Side-chain changes in a minibinder against a formyl transferase domain

The starting design was a 63-residue minibinder with three helices and one strand, set against a formyl transferase N-terminal domain-containing protein from Thalassobaculaceae. Its strand paired with a target strand, while its helices lay against a largely hydrophobic helical surface. All structures here were predicted, and the changes in binding came from a computational model rather than from experiment.

Target sequence: MIAVPGKEALDRLYATFDEGSPFPGRLIGFVTDVIVPIGYLKATRLAPVNFHPGPPEYPGLRAIEFAHRERARSYGVTAHAMTLPVDSGQIIGVNRFPVPAGTTDDTLRFQTWRAAYALLLHLLPVLASDAAPTPVGAEWAERVCTDAAWRTLPGET

Starting binder sequence: MSEEEKNRELFEELKKIALFIIIKPKKSPKEIKKELRKEIIKKVNKEFGLDPDLLEALKKILK

The two are predicted to dock like this:
């Protein structure tokens, strides 16, 4: 197992493989805002997987902000195929947890990180194999929690 | 220090790591879990220099 701390380390790792040779492992994005270039996604033999810090109801980079504004009583983490556009790939796992009233932003972010780690451990037998991860019966919401969508909300600009 | 305060301090360090985990299918799930735990502890401790109390709290969270 290799931990890759950022984009520059990812670029160095991909530079070590011959052109046209498939990447020998499975790429996993873990609660990161680093965008993987489409060329790297196409170069992988095993389907890449991302762990989004939000449930399927909250796709996009502003997921936690939208959940707080909406006073969500539930939140979670979504494991999904890493495809373009971001947060649109087939869902292979969801971990949900309750959000009591008055939960602070810091507490929610920490609970989300813990939920992502637990979901990663749960999926590890599949992710550590050559098998294709099995889709679950969950679908992404149509509303995407983007910066642009956030700026259009009353009181947020 | 309460558990919530320790968890908050740990998260401030954890969120600074962008993790791309590459899994090579050569080991049992149990062994990969042990490696993942060790790699996270190593990265957080090496990159951010946790004091002993926070390091022990991290180890408990990752059990």
């Amino acid at each position: 197992m290799i931990a890759v701390p950022g984009k520059e380390a990812l670029d160095r790792l991909y530079a070590t493989f011959d052109e046209g040779s498939p990447f020998p492992g499975r790429l996993i994005g873990f609660v990161t805002d680093v965008i993987v270039p489409i060329g790297y996604l196409k170069a992988t033999r095993l389907a890449p997987v991302n762990f989004h810090p939000g449930p399927p109801e909250y796709p996009g980079l502003r997921a936690i902000e939208f959940a707080h504004r909406e006073r969500a009583r539930s939140y979670g983490v979504t494991a999904h195929a890493m495809t373009l556009p971001v947060d649109s790939g087939q869902i292979i796992g969801v971990n949900r947890f309750p959000v009591p009233a008055g939960t602070t932003d810091d507490t929610l972010r920490f609970q989300t990180w813990r939920a992502a780690y637990a979901l990663l451990l749960h999926l590890l037998p599949v992710l550590a194999s050559d098998a294709a991860p099995t889709p679950v019966g969950a679908e992404w919401a149509e509303r995407v929690c983007t910066d642009a969508a956030w700026r259009t909300l009353p009181g947020e600009t | 220090m309460s558990e919530e305060e320790k968890n908050r301090e740990l998260f401030e360090e954890l969120k600074k790591i962008a993790l791309f985990i590459i899994i090579k299918p050569k080991k049992s799930p149990k062994e990969i879990k042990k490696e993942l735990r060790k790699e996270i502890i190593k990265k957080v401790n090496k990159e951010f220099g946790l004091d002993p109390d926070l390091l022990e709290a991290l180890k408990k969270i990752l059990k």

Binder residues 19 to 23 ran alongside the target's R26 to F30. The binder's first helix covered the target's D106, R109, F110 and W113, its second met the stretch from Y117 to A128, and its third touched F110, W113, R114 and Y117. Each variant below made one change to the incumbent, the best design up to that point, and was compared with it.

With L19→Q, in the binder's strand, computed binding went up. Leucine had packed against the target's F30 and paired with its backbone. Glutamine kept the pairing, added backbone bonding to the target's V4, and reached P5 and T32, packing against and hydrogen bonding to both. The gain probably came from a longer, unbranched side chain fitting between these target loops. This variant became the incumbent.

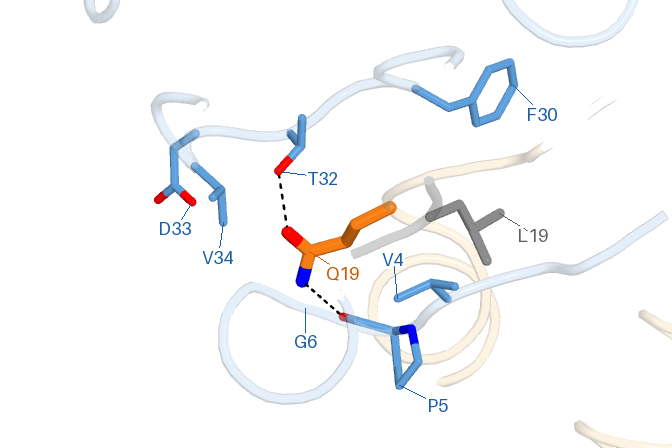
L19→Q near the target's V4, P5, F30 and T32, with the old side chain gray, the new one orange and target residues blue. The close-ups each come from a single predicted structure, whose polar contacts are dashed; the text goes by what most predictions agree on, which may be fewer bonds.

R8→P, in the first helix, made the modelled interface deteriorate sharply. The arginine had formed a salt bridge with the target's D106, whereas proline held no lasting contact, and the binder's N7 lost the target's F110. Proline has no backbone NH to donate, so it may also have distorted the helix.

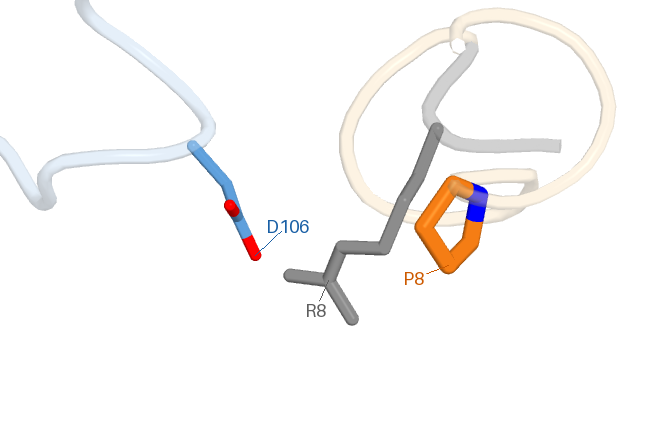
R8→P beside the target's D106.

The strand change I21→L underperformed in silico. Backbone pairing with the target's I28 survived, but the side chain moved from the target's M1 and F30 to A3 and I28. Isoleucine branches at its beta carbon, which favors strands, and leucine may have supported this conformation less well.

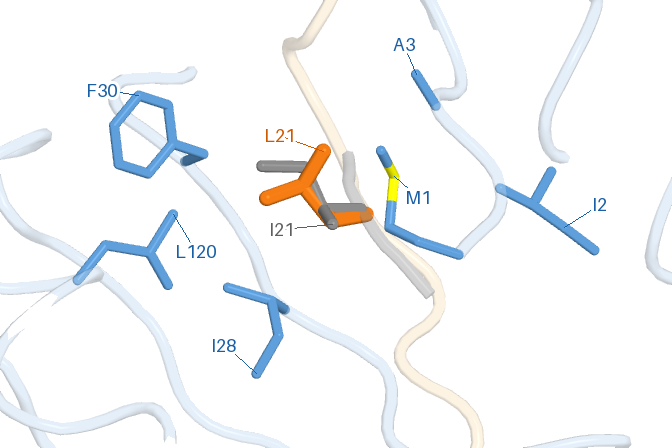
I21→L among the target's M1, A3, I28 and F30.

E39→Q, in the second helix, left computed binding about level. Glutamate had packed against the target's A3 and hydrogen bonded to its backbone. Glutamine retained that bond, added bonding to the backbone of M1 and shifted its packing there. The negative charge seemed dispensable, but the incumbent stayed.

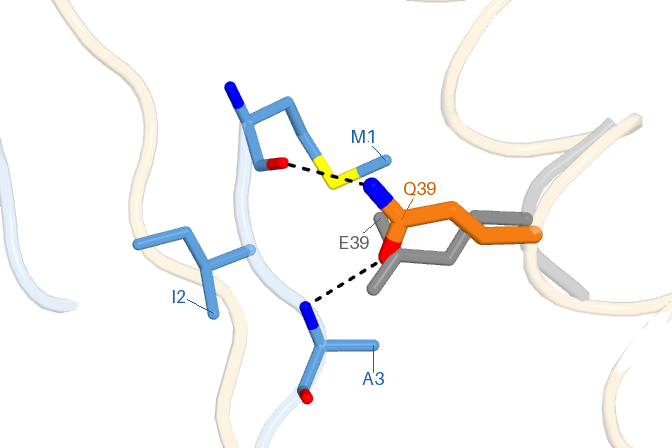
E39→Q beside the target's M1, I2 and A3.

After F20→H in the strand, computed binding fell steeply. Phenylalanine had sat in a pocket lined by the target's L10, L27, G29, T32, V34 and V36. With histidine, the model could not place the binder reliably, leaving no new contacts to interpret. A smaller, polar ring was probably a poor match for this mostly nonpolar pocket.

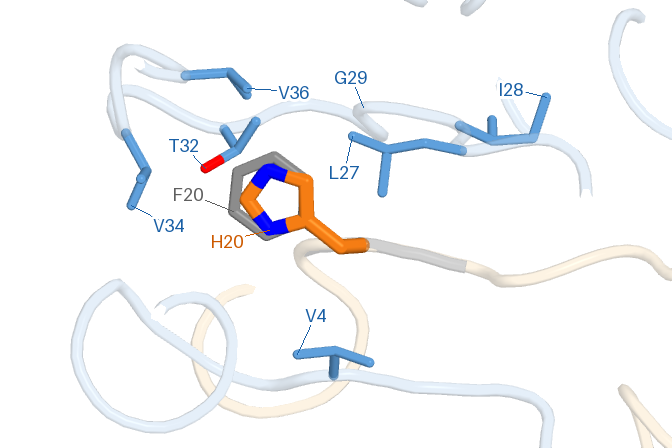
F20→H with the target's L27, G29, T32, V34 and V36.

The variant carrying E39→R underperformed heavily in silico. Arginine rested against the target's M1 and lacked the hydrogen bond to A3's backbone that both glutamate and glutamine had made. Those side chains can accept a hydrogen bond and arginine's cannot, which may explain the difference.

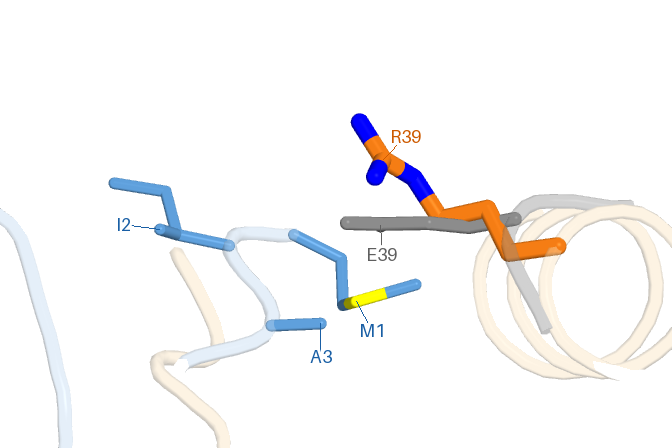
E39→R next to the target's M1, I2 and A3.

For E35→Y, one turn earlier in the second helix, the modelled interface deteriorated greatly. Glutamate had only grazed the target's M1. Tyrosine packed against it, but the binder's E39 lost its bond to the target's A3. The rigid ring may have crowded the target's N-terminus, so added contact was no guarantee of improvement.

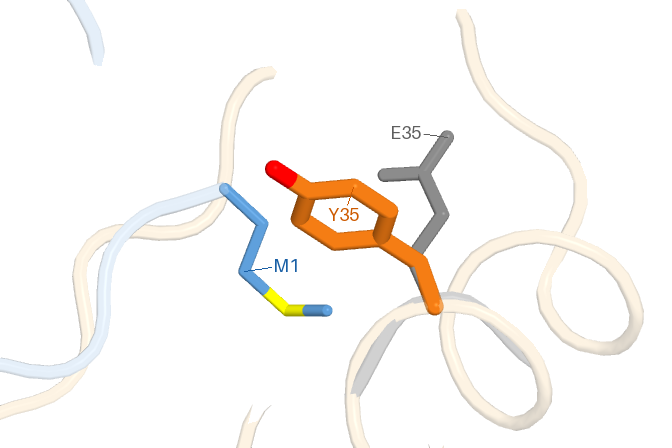
E35→Y beside the target's M1.

A18→L, in the loop before the binder's strand, outperformed the incumbent in silico. Alanine had scarcely reached the target's A3, V4 and F30. Leucine packed against A3 and F30, while the binder's Q19 gained contact with the target's G6 and its I21 with I28. The larger hydrophobic side chain apparently filled spare room and settled the strand. It was carried forward alongside Q19.

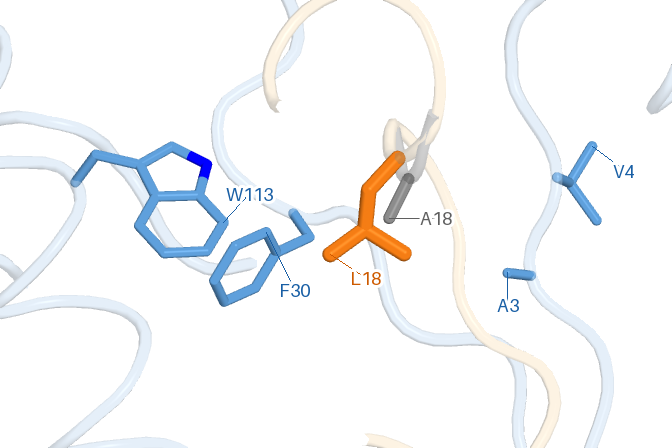
A18→L among the target's A3, V4, F30 and W113.

Computed binding went down with L14→M, in the first helix. Both side chains lay against the target's W113, but the binder's I21 lost its packing on the target's I28, despite some new contacts elsewhere. Compact leucine may have fitted the tryptophan better than the longer, more flexible methionine.

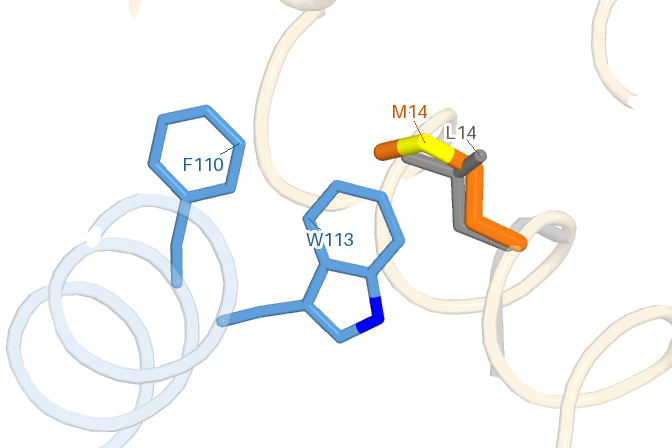
L14→M near the target's F110 and W113.

P25→I, in the loop after the strand, sent computed binding far down. Proline had nestled against the target's L46, S129 and D130, whereas isoleucine touched M1 instead. At the strand's other end, the binder's Q19 lost its bonds to the target's V4 and P5. Proline's rigidity had plausibly helped hold the whole segment in position.

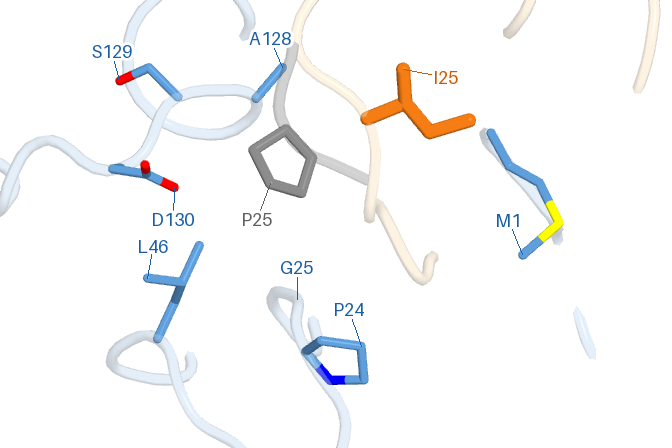
P25→I with the target's M1, L46, S129 and D130.

With Q19→M, the modelled interface was essentially as good as before. Methionine preserved the backbone pairing and the packing against the target's P5, G6 and T32, but gave up the side-chain hydrogen bonds. This suggested that glutamine's advantage over leucine lay more in reach and shape than in polarity. The incumbent kept Q19.

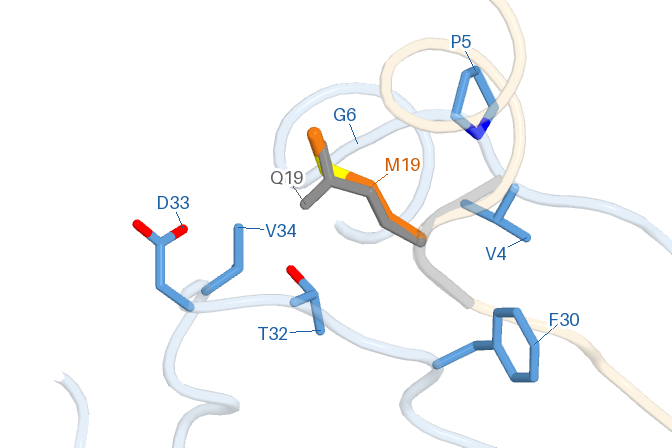
Q19→M near the target's V4, P5, G6, F30 and T32.

L14→R underperformed by a wide margin in silico. Arginine touched the target's F110 as well as W113, but the binder's I21, L36 and K43 lost their respective contacts with the target's I28, Y117 and A3. Like methionine, it may have been too long for the site, with the added cost of a charge in hydrophobic surroundings.

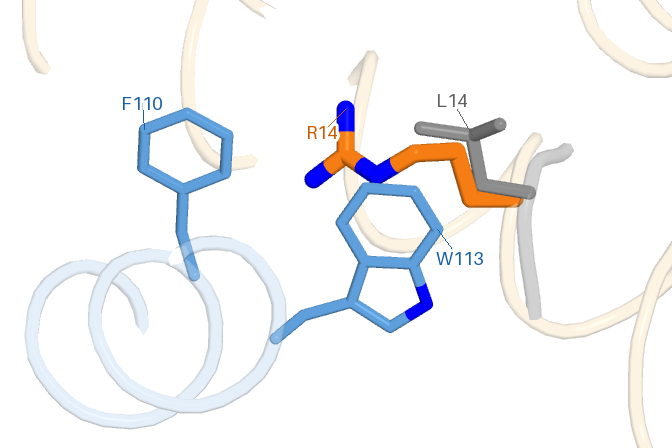
L14→R near the target's F110 and W113.

When E35→R was made, the modelled interface improved. Glutamate had brushed the target's M1, and arginine had no persistent target contact at all. Farther away, the binder's E4 gained a hydrogen bond to the target's T104, though close to the like-charged D106, and its R8 packed against D106. The local contacts did not explain the gain, although arginine, unlike tyrosine, stayed clear of M1. R35 joined L18 and Q19 in the incumbent.

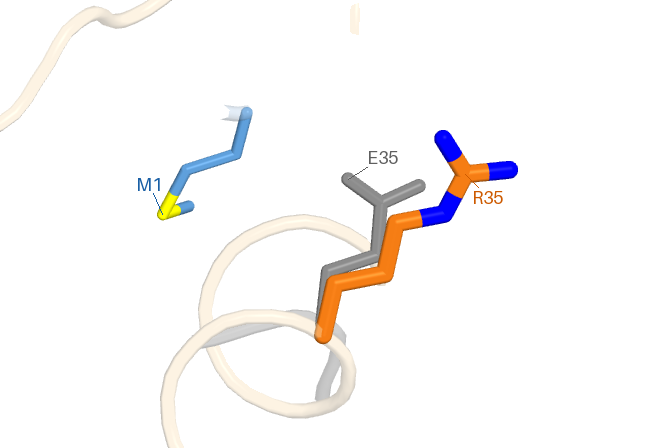
E35→R beside the target's M1.

L62→I, in the third helix, made little difference to computed binding. Either side chain packed against the target's W113 and Y117, suggesting that this spot accepted both hydrophobic shapes. Leucine was retained.

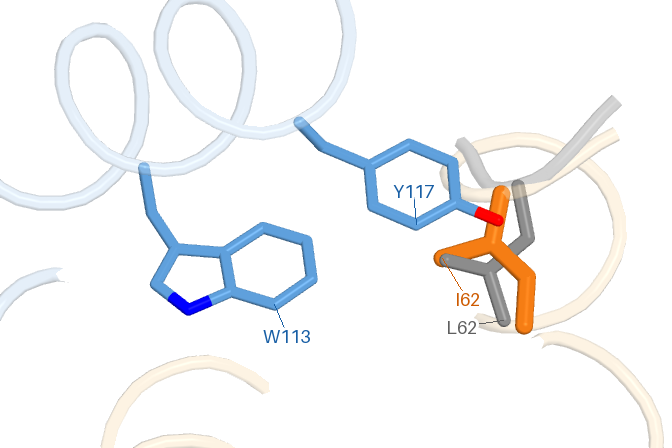
L62→I against the target's W113 and Y117.

I21→L, now made with L18 and R35 present, drove computed binding strongly down. Leucine kept the target's I28 and L120 but exchanged F30 for A3, and the binder's E4 and R8 lost their contacts with the target's T104 and D106. In both backgrounds leucine had given up F30, supporting the inference that isoleucine's shape suited this position.

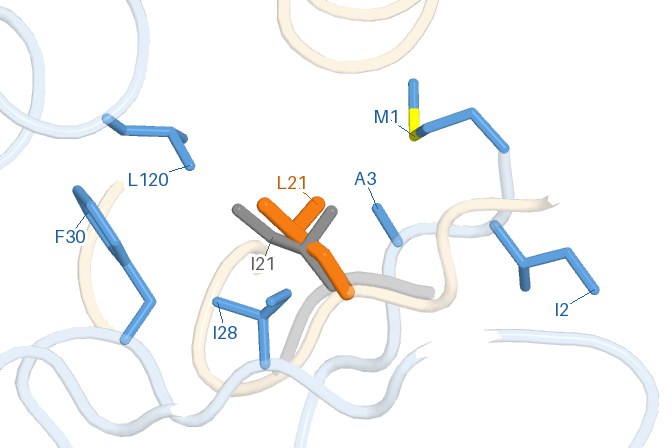
I21→L among the target's A3, I28, F30 and L120.

The modelled interface deteriorated severely with L36→I, in the second helix. Leucine had only lightly touched the target's Y117 and L120. Isoleucine met M1 and L124 instead, while the binder's I21 lost its packing on I28 and its E39 lost the bond to A3. Beta branching is less comfortable in a helix and may have shifted this one.

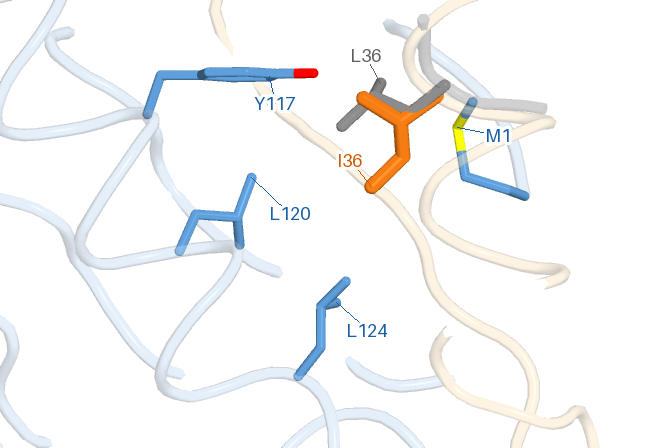
L36→I with the target's M1, Y117, L120 and L124.

In silico, I32→W in the same helix underperformed the incumbent. Isoleucine had packed against the target's L124, but tryptophan lay against I2, and the binder's K26 lost its backbone bond to the target's A128. The large ring probably did not fit the space that isoleucine had occupied.

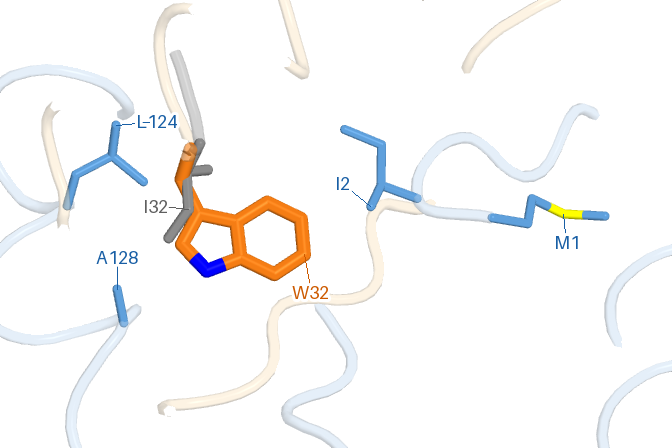
I32→W with the target's M1, I2, L124 and A128.

I61→K, in the third helix, brought a large drop in computed binding. Lysine still lay against the target's F110 and R114, as isoleucine had, but put a positive charge next to that arginine. Repulsion and a less hydrophobic side chain were the likely costs.

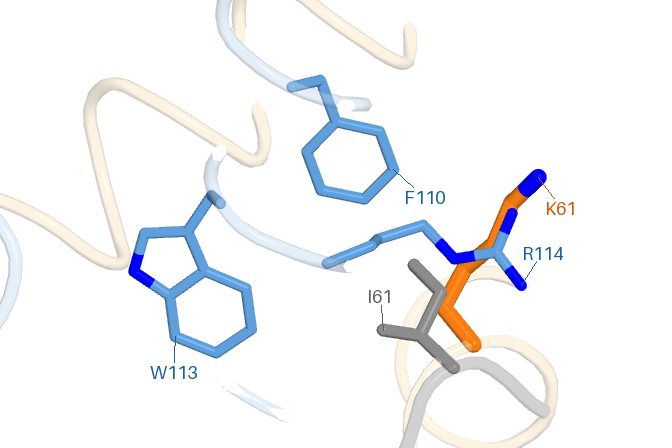
I61→K near the target's F110, W113 and R114.

With L10→W in the binder's first helix, computed binding went down substantially. Tryptophan, like leucine, touched the target's F110. The binder's N7 gained a hydrogen bond to the target's T107, but its F11 lost W113. The extra bulk may have pushed the helix off its aromatic partners.

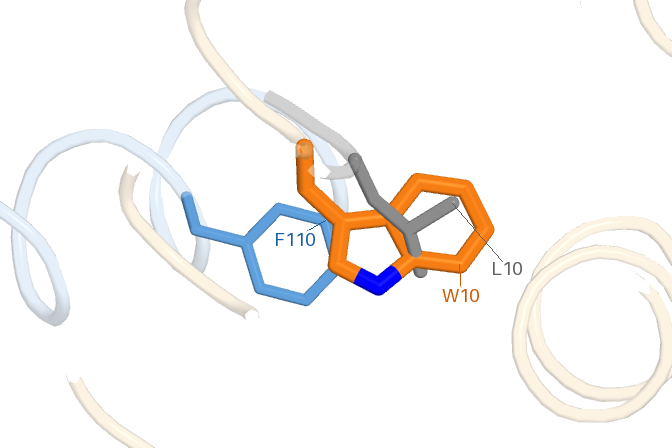
L10→W against the target's F110.

The best design overall carried A18→L/L19→Q/E35→R. It far outperformed the starting design in silico, and its interface was predicted with confidence.

Final binder sequence: MSEEEKNRELFEELKKILQFIIIKPKKSPKEIKKRLRKEIIKKVNKEFGLDPDLLEALKKILK

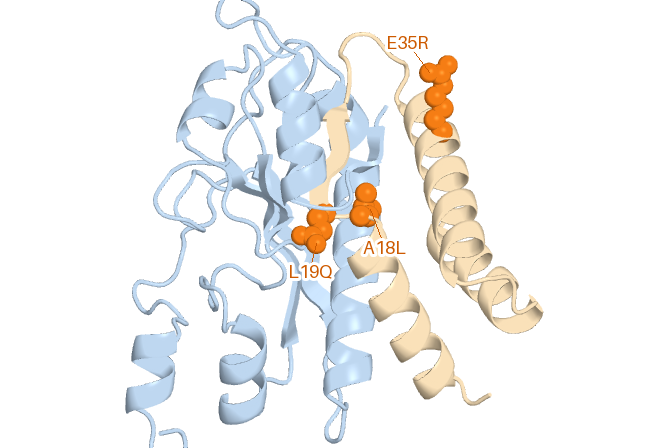
The whole final complex, with the target pale blue, the binder pale orange and the side chains that differ from the start as orange spheres.

For this target, the predictions favored a binder strand paired with the target's R26 to F30 and with its N-terminal strand. They favored phenylalanine at binder position 20 for the hydrophobic pocket, isoleucine at 21, and proline at 25 just past the strand. Leucine at 18 covered the target's A3 and F30, while position 19 suited a long, unbranched side chain, either glutamine or methionine, reaching the target's P5 and T32.

In the binder's helices, the predictions favored moderately sized aliphatic side chains: leucine at 10, 14 and 36, isoleucine at 32 and 61, and either at 62. Together with the binder's F11, these faced the target's hydrophobic surface from F110 to L124. Position 39 suited a hydrogen-bond acceptor for the target's A3 backbone, position 8 an arginine near the target's D106, and position 35 an arginine for less clear reasons. The predictions argued against a polar ring at 20, proline at 8, bulky aromatics at 10, 32 or 35, positive charge at 14, 39 or 61, and the assumption that leucine and isoleucine are interchangeable.